# Fitting a helical minibinder to a LuxR-related regulator

This site poses a mixed chemical problem: aliphatic and aromatic side chains lie alongside lysines, aspartates and exposed backbone, and a binder has to accommodate them all. The target is a LuxR C-terminal-related transcriptional regulator from Enterobacteriaceae, possibly a single domain of it.

Target sequence: MIIISTDSFLKKGIEELYQGFKAKDLIIFDICGRLYFLDRKMIKTGPVYRNYLHFNHFSIKKSSCLSSLKRVIKGKQWKSAYHQRIKITEREQEVIKLMAQGYNQRKISIILNLGEKAISYYKINALRKKKVKGMPFMILAMNEWDEMMATLKKNHHDMEF

Starting binder sequence: MEELQKKLEELFKNLNISDEEREKRADKLFDEEEEEFEKELKKSNLSPEEKERKRRNFLFILIILGMYGIMIYEDEKEKAKQ

Computed backbone of the complex, before any changes:
């Protein structure tokens, strides 16, 4: 198991409780207070892992209360989340990508030939689908995902897939 | 915890039971492990804050093991198609 995180308390706490952990194909990204669960075997071939916006597998908020964490363990949510069907649409991706490049809503409206209300609608839907509070966190998550994926490929190039 | 991981591996490789039965057995394994964890935590001289932190980390480990089990199940299903 590979955990990519700057949260030393989380990593140390996992190691203290389970020193013999052998989930070799499990990868965990810790981005903006959320843990994202990846299958190492899908990294090279899975379009789901291409970028942050395409990722639709399981994730969980680190600040979740104990009862919420227990509901995840007993619930069907984490089982169905491995093959989630809720995806960021093409329009949502276009809006988010242009915002991440620094375009304001008026410029995006001109570029995409959409009203500003429609631009806001696509942004809000994308934020809700990714469970992210706002565009600053979305942009940070997009950048951190790309960095973690690049780091993973560099540091683990010689590992069998 | 090593015994739990081994039992989950065996359980999630078993394609001859229904998904509902597999889920039920997994829930039982997690409940048993949680009971043992709480037993050991109650024996400790840790502060309430440290106990809460250990409970959170324990639940994250169970979630990690659950995701690992699903990965095994999906791999076994793919092998069975060939």
């Amino acid at each position: 198991m590979i955990i990519i995180s700057t949260d030393s308390f989380l990593k140390k706490g996992i190691e203290e409780l389970y020193q013999g952990f052998k989930a070799k194909d499990l990868i965990i990204f810790d981005i903006c207070g959320r843990l994202y669960f990846l299958d190492r075997k899908m990294i090279k071939t899975g379009p789901v892992y291409r970028n942050y916006l395409h990722f639709n597998h399981f994730s969980i908020k680190k600040s979740s209360c104990l009862s919420s964490l227990k509901r995840v363990i007993k619930g069907k949510q984490w089982k169905s989340a491995y093959h989630q069907r809720i995806k960021i649409t093409e329009r949502e991706q276009e809006v988010i990508k242009l915002m991440a490049q620094g375009y304001n809503q008026r410029k995006i409206s001109i570029i995409l030939n959409l009203g500003e209300k429609a631009i806001s609608y696509y942004k809000i839907n994308a934020l809700r689908k990714k469970k992210v509070k706002g565009m600053p966190f979305m942009i940070l998550a997009m950048n951190e995902w790309d960095e973690m994926m690049a780091t993973l490929k560099k540091n683990h190039h010689d590992m069998e897939f | 915890m090593e015994e739990l991981q081994k039992k989950l591996e065996e359980l999630f490789k078993n394609l001859n039971i229904s998904d509902e039965e597999r889920e039920k057995r997994a829930d039982k394994l997690f409940d048993e492990e949680e009971e043992e964890f709480e037993k050991e935590l109650k024996k400790s001289n840790l502060s309430p804050e440290e106990k809460e932190r250990k409970r959170r980390n324990f639940l994250f480990i169970l979630i990690i093991l659950g995701m690992y089990g699903i990965m095994i199940y999906e791999d076994e299903k793919e092998k069975a198609k060939q």

The 82-residue minibinder meets the target mainly through helix 3. Each round changes the incumbent, the best design so far. All structures and outcomes here are computed from models of the interface, and none is measured.

## 1. Asn57Thr and Leu59Glu

On binder helix 3, Asn57 rests against target Gly13, and Leu59 sits among target Leu66, Leu69, Lys70 and Ile73. The variant is predicted to bind far worse, so the starting design stays.

Thr57 adds target Ile14 and Leu17, but Glu59 finds no lasting partner. Putting a carboxylate on a largely nonpolar patch probably hurts, although the two changes cannot be separated.

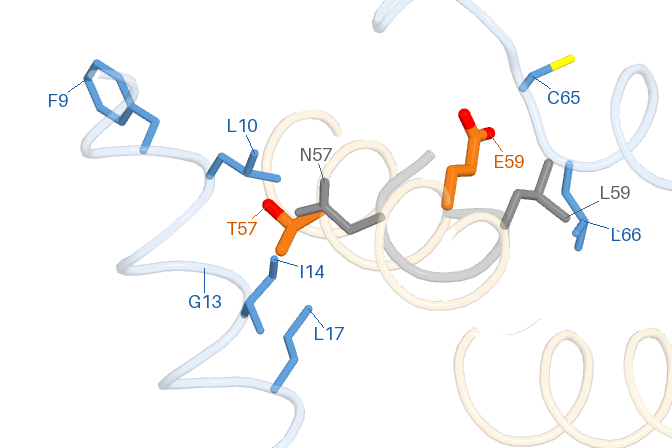
Leu59Glu and Asn57Thr near target Gly13, Ile14, Leu17 and Leu66, with old side chains gray, new ones orange and target residues blue. The close-ups each come from a single predicted structure, whose polar contacts are dashed; the text counts only contacts that most of the models share.

## 2. Gly66Ala and Asp75Phe

On helix 3, binder Gly66 grazes target Trp78, while Asp75 pairs with target Lys41 near the like charges of Asp25 and Asp39. With the incumbent as the baseline, these changes sharply lower predicted affinity.

The variant cannot be placed reliably on the target. A lost salt bridge and crowding at position 66 are both possible causes.

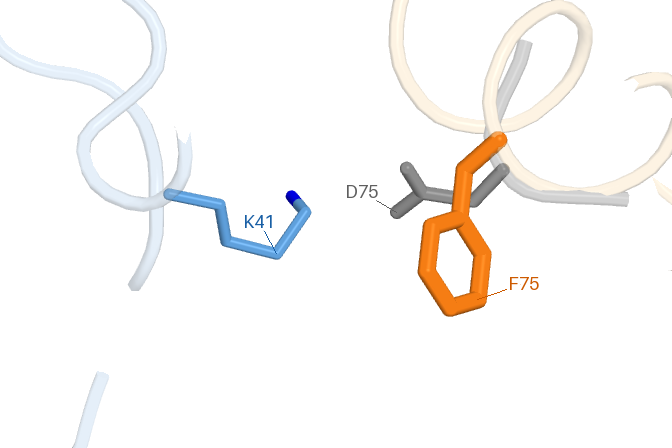
Asp75Phe and target Lys41, with the variant laid onto the earlier design's pose.

## 3. Phe60Ile

Binder Phe60, on helix 3, contacts target Leu35, Lys62 and Leu69. Relative to the incumbent, the change is expected to benefit binding, and it is carried forward.

The isoleucine keeps target Lys62 and trades the two leucines for Leu10. Binder Arg56 gains a hydrogen bond to the backbone of target Ser63, and binder Met1 and Arg53 reach target Leu17 and Phe9, respectively. A smaller hydrophobic side chain may let the helix settle more comfortably.

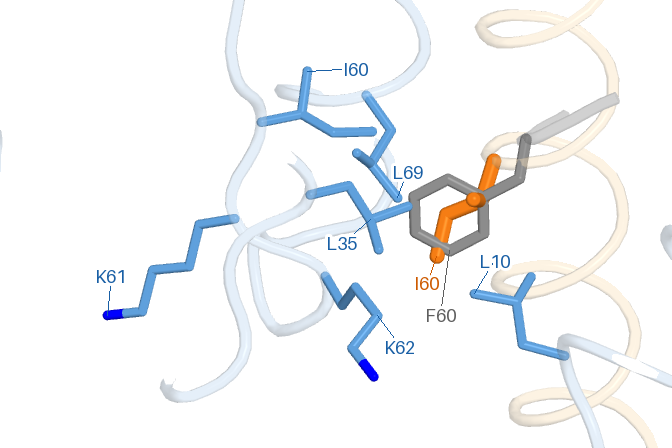
Phe60Ile among target Leu10, Leu35, Lys62 and Leu69.

## 4. Phe30Leu

Binder Phe30, on helix 2, leans on target Ile73. In the model, the variant binds about as well as the incumbent, which stays.

Leu30 touches target Ile73 and also Trp78, suggesting that a sizeable aliphatic group can stand in for the ring.

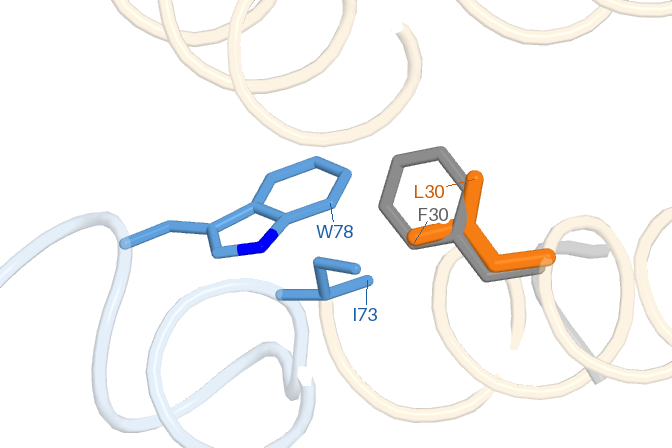
Phe30Leu beside target Ile73 and Trp78.

## 5. Asp31Trp

Binder Asp31, on helix 2, forms a salt bridge with target Lys74. Against the incumbent, the change greatly lowers computed affinity.

Trp31 makes no consistent contact, while binder Arg56 loses target Ser63 and binder Gln5 loses target Phe21. The change appears to give up a charge pair for nothing and to disturb the fit elsewhere.

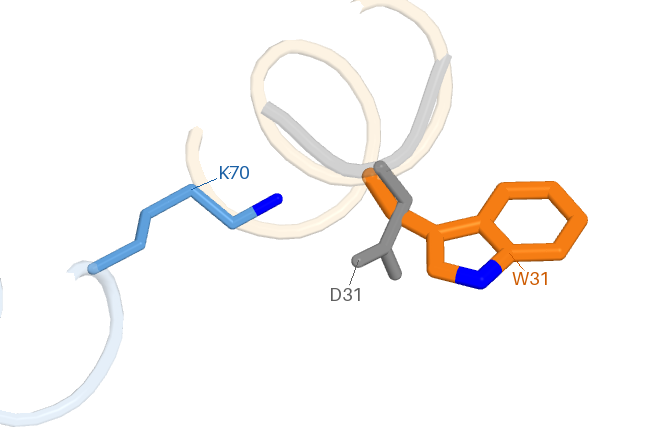
Asp31Trp and target Lys70, with the old binder laid onto the new pose.

## 6. Arg56His

Binder Arg56, on helix 3, hydrogen-bonds to the target backbone at Lys62, Ser63 and Ser64 and lies against Ser63 and Leu66. The change is predicted to be neutral for binding and is not kept.

His56 retains the bonds to target Lys62 and Ser64 and contacts Leu66 and Leu69. Those bonds may matter more than arginine's length or charge.

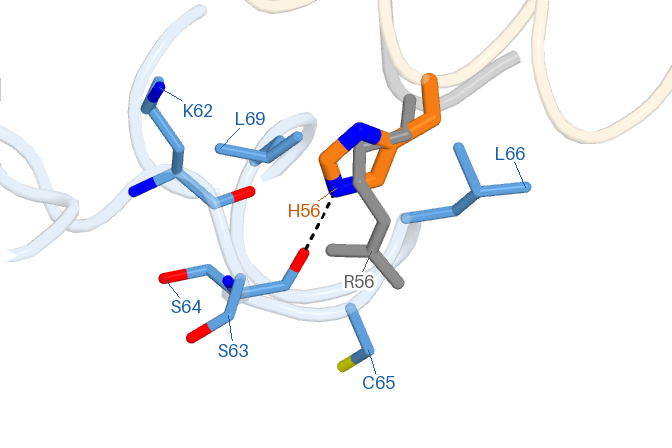
Arg56His alongside target Lys62, Ser63, Ser64, Leu66 and Leu69.

## 7. Glu34Asn

Binder Glu34, on helix 2, makes a salt bridge with target Lys70. This variant is modelled as binding far worse than the incumbent.

No dependable pose emerges. Asparagine is shorter and uncharged, so this single change suggests that the charge pair helps hold helix 2 on the target.

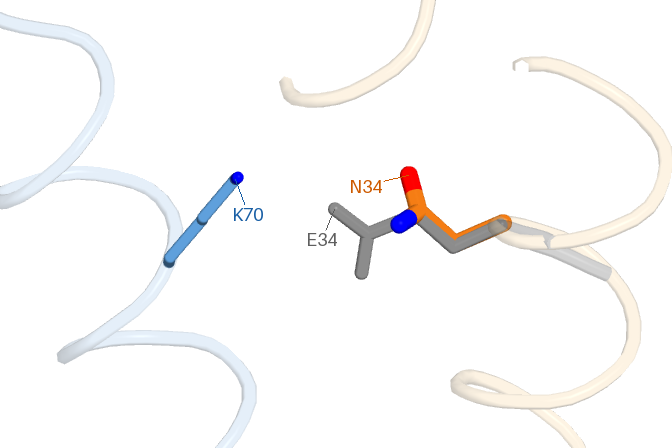
Glu34Asn and target Lys70, with the variant placed on the earlier design's pose.

## 8. Glu23Ser and Asp75Phe

Binder Glu23, on helix 2, touches target Lys79, and binder Asp75 pairs with target Lys41 near Asp25 and Asp39. Compared with the incumbent, predicted affinity falls steeply.

The binding geometry is again uncertain. Both variants carrying Phe75 fare badly, which casts suspicion on it, but neither tests it alone.

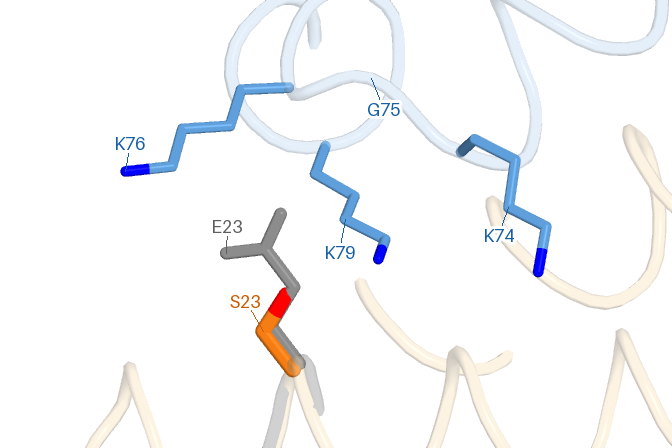
Glu23Ser near target Lys74, Lys76 and Lys79, with the variant overlaid on the earlier design's pose.

## 9. Glu23Asp and Arg55Lys

Binder Glu23 lies against target Lys79, and Arg55, on helix 3, against target Leu66. Together the changes are predicted to benefit binding, and both join Phe60Ile in the incumbent.

Asp23 forms a salt bridge with target Lys79 and touches Lys76, while Lys55 stays on target Leu66. The shorter acid may position its charge better, though the lysine could also contribute.

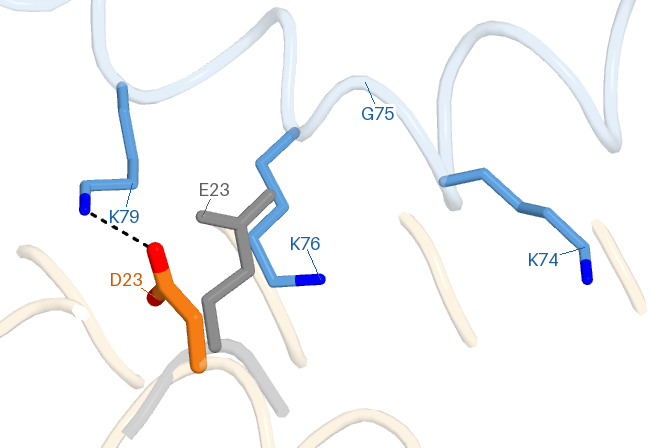
Glu23Asp near target Lys74, Gly75, Lys76 and Lys79.

## 10. Gln5Glu and Asp23Phe

Binder Gln5, on helix 1, touches target Phe21, and Asp23 engages target Lys76 and Lys79. The prediction for this variant is weaker binding, so it is dropped.

Glu5 adds a hydrogen bond to the backbone of target Lys22, and Phe23 meets target Gly75, Trp78 and Lys79. However, the salt bridge to Lys79 disappears, as does that between binder Asp75 and target Lys41. The new contacts apparently fail to repay those losses.

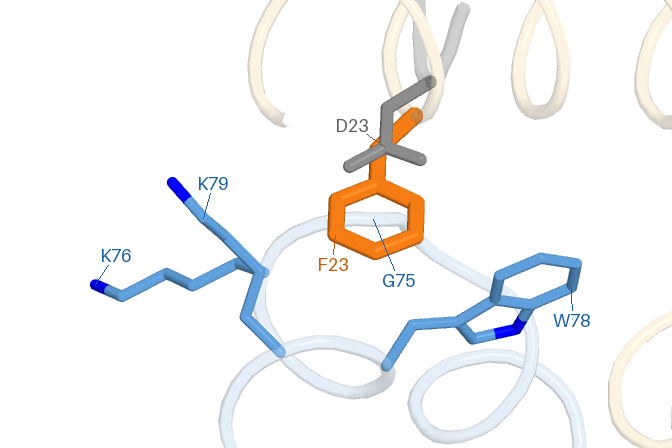
Asp23Phe among target Gly75, Lys76, Trp78 and Lys79.

## 11. Glu74Gln

Binder Glu74, late in helix 3, rests on target Tyr82 and His83 and hydrogen-bonds to the histidine. With the incumbent as the baseline, the change lowers modelled affinity.

Gln74 keeps both neighbours but loses the hydrogen bond. Since the side chains are similar in size, the carboxylate is probably the better partner for the histidine.

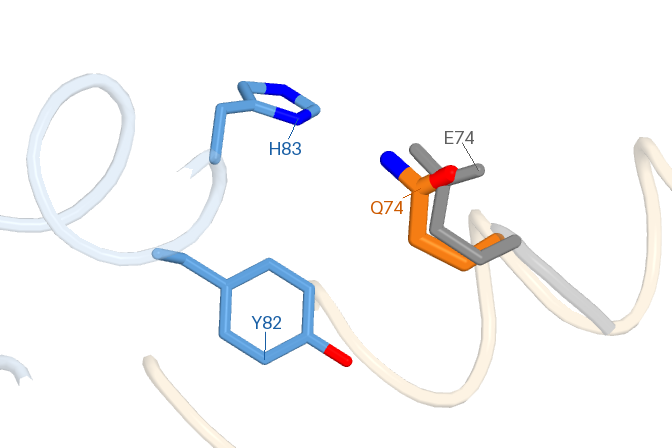
Glu74Gln beside target Tyr82 and His83.

## 12. Glu52Asp and Tyr68Arg

On helix 3, binder Glu52 only brushes target Leu66, and Tyr68 contacts target Phe21 and Ala23. The pair is expected to be neutral for binding, and the incumbent stands.

Asp52 remains marginal, and Arg68 keeps the tyrosine's partners. Arginine's hydrocarbon stem may substitute for the ring.

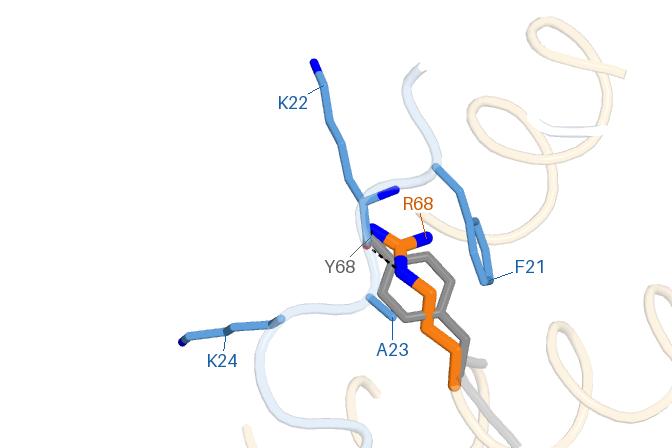
Tyr68Arg near target Phe21, Lys22, Ala23 and Lys24.

## 13. Phe30Val and Glu34Lys

Binder Phe30 now contacts target Ile73 and Trp78, and Glu34 pairs with target Lys70. The variant is computed to bind far worse than the incumbent.

Its pose is too uncertain to read. Lys34 would face a like charge, consistent with the apparent need for an acid in round 7, and the small Val30 may also weaken packing.

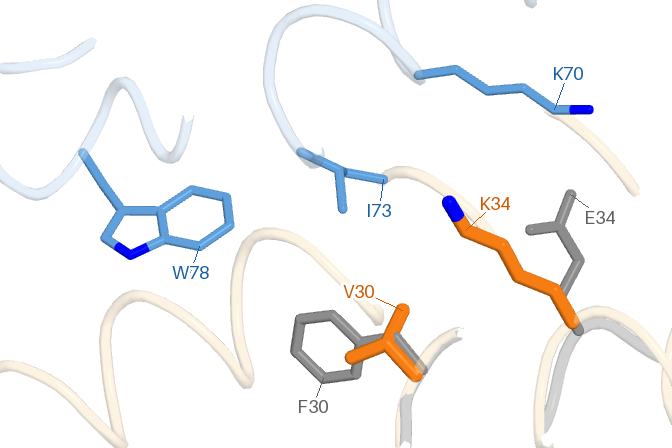
Glu34Lys and Phe30Val near target Lys70, Ile73 and Trp78, with the variant laid onto the earlier design's pose.

## 14. Gly66Tyr and Met71Ile

On helix 3, binder Gly66 skims target Trp78, while Met71 spans target Asp25, Leu26, Asp39 and Tyr82. These changes take predicted affinity below the incumbent's.

Tyr66 reaches target Lys76, but Ile71 loses target Tyr82. Binder Phe30 also loses target Trp78, and binder Leu59 loses target Lys70. Shorter reach at 71 or added bulk at 66 could be responsible.

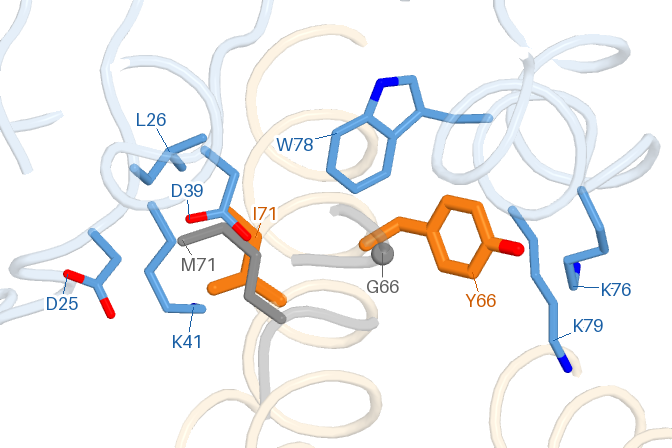
Met71Ile and Gly66Tyr with target Asp25, Leu26, Asp39, Lys76 and Trp78.

## 15. Asp23Glu and Arg56Tyr

Binder Asp23 touches target Lys76 and pairs with Lys79, while Arg56 bonds to the target backbone at Lys62 and Ser64. Relative to the incumbent, the changes are predicted to be highly detrimental to binding.

Glu23 exchanges both lysines for target Trp78. Tyr56 gains target Leu66 and Leu69 but loses the Ser64 bond that histidine preserves in round 6. Both polar losses plausibly contribute.

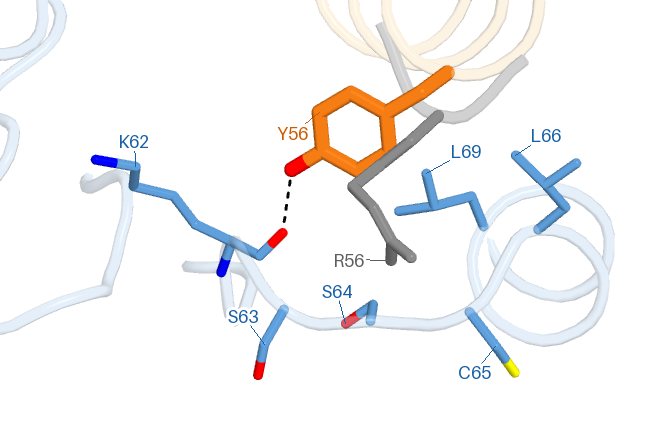
Arg56Tyr alongside target Lys62, Ser64, Leu66 and Leu69.

## 16. Met67Asp

Binder Met67, on helix 3, lies against target Phe37. This variant is expected to bind far worse than the incumbent.

Asp67 leaves target Phe37 for Trp78, and binder Leu65 loses target Tyr18. The likely cost is stripping water from a charge in nonpolar surroundings that suit methionine.

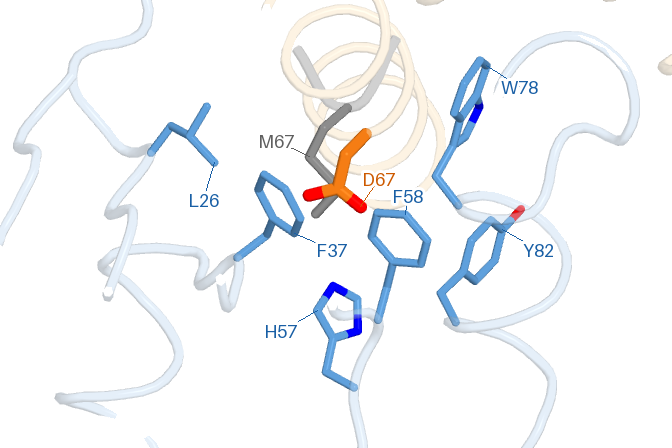
Met67Asp among target Leu26, Phe37, Phe58, Trp78 and Tyr82.

## 17. Gln5Met and Ile63Trp

Binder Gln5 touches target Phe21, and Ile63, on helix 3, nests among target Phe37, Phe58, Ile60, Val72, Ile73 and Trp78. Computed affinity drops far below the incumbent's.

Met5 adds target Tyr18. Trp63 picks up target Leu35 and Ser59 but loses Val72, Ile73 and Trp78, and binder Leu59 also leaves Ile73. The indole may be too large for this pocket, although it is not tested alone.

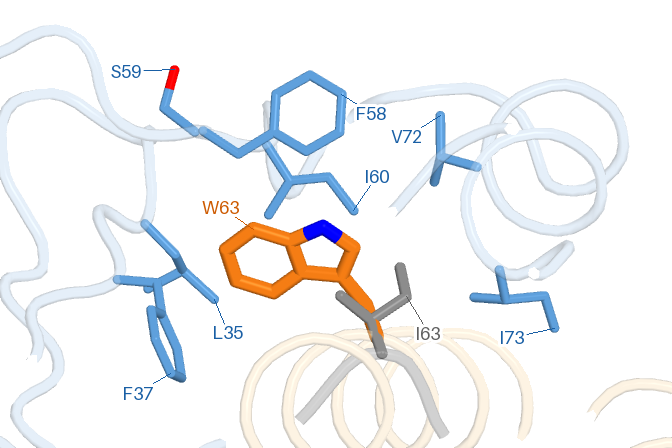
Ile63Trp among target Leu35, Phe37, Phe58, Ile60, Val72 and Ile73.

## 18. Lys55Asn and Leu59His

Binder Lys55 touches target Leu66, and Leu59 contacts target Leu66, Leu69, Lys70 and Ile73. The pair is modelled as detrimental to binding, and the incumbent stays.

Both new residues keep the same partners, so the contacts do not explain the result. Greater polarity at 59 is a possible cause that also fits round 1.

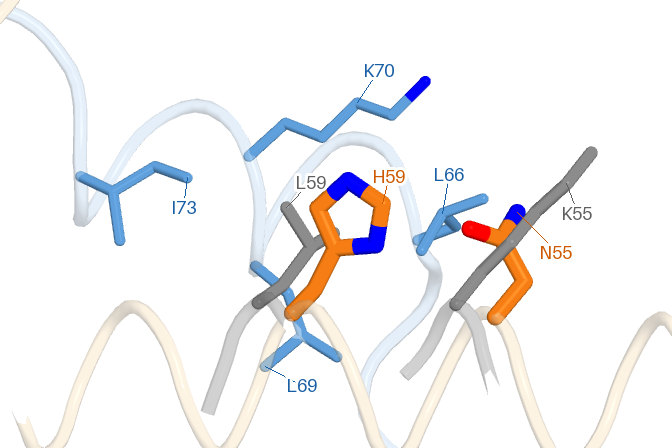
Leu59His and Lys55Asn beside target Leu66, Leu69, Lys70 and Ile73.

## What the target wants from a binder

The best design, from round 9, carries Glu23Asp, Arg55Lys and Phe60Ile. It has a confidently modelled interface and is predicted to bind far better than the start.

Final binder sequence: MEELQKKLEELFKNLNISDEERDKRADKLFDEEEEEFEKELKKSNLSPEEKERKKRNFLIILIILGMYGIMIYEDEKEKAKQ

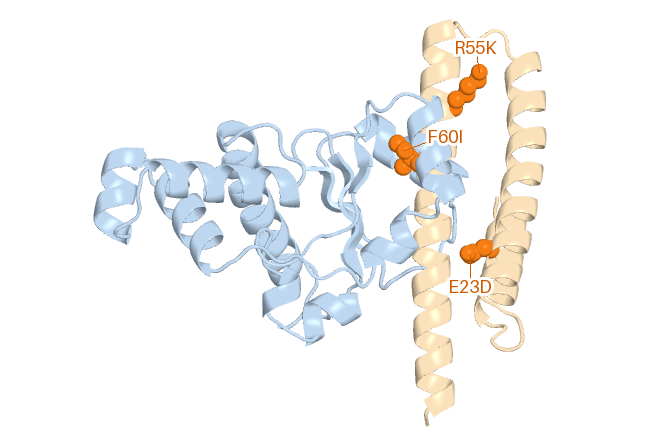
The whole final complex, with the target pale blue, the binder pale orange and side chains that differ from the start as orange spheres.

The predictions favor a nonpolar face on binder helix 3, with Leu59 on the target helix bearing Leu66 and Ile73, and Ile63 and Met67 against target Phe37. Binder Ile61, Leu62, Ile64, Leu65 and Ile70 extend this face but are untested. Isoleucine is preferred to phenylalanine at binder position 60, while position 30 accepts phenylalanine or leucine, and the pair Asp52 and Arg68 is tolerated.

Around that core, the predictions favor well-placed acids. Single changes support binder Glu34 opposite target Lys70, Glu74 opposite target His83, and Asp31, although its bridge to target Lys74 is not seen in the final model. Support for binder Asp23 and Asp75, opposite target Lys79 and Lys41, comes only from paired changes. Binder position 56 appears to need hydrogen bonds to the target backbone at Lys62 and Ser64, which arginine or histidine supplies.

The predictions argue against removing those acids or putting a carboxylate at binder position 67. Less certainly, they also disfavor polar residues at 59, tryptophan at 63, added bulk at 66 and a shorter side chain at 71. Overall, they favor moderately sized hydrophobic side chains in the centre and matched charges at the rim.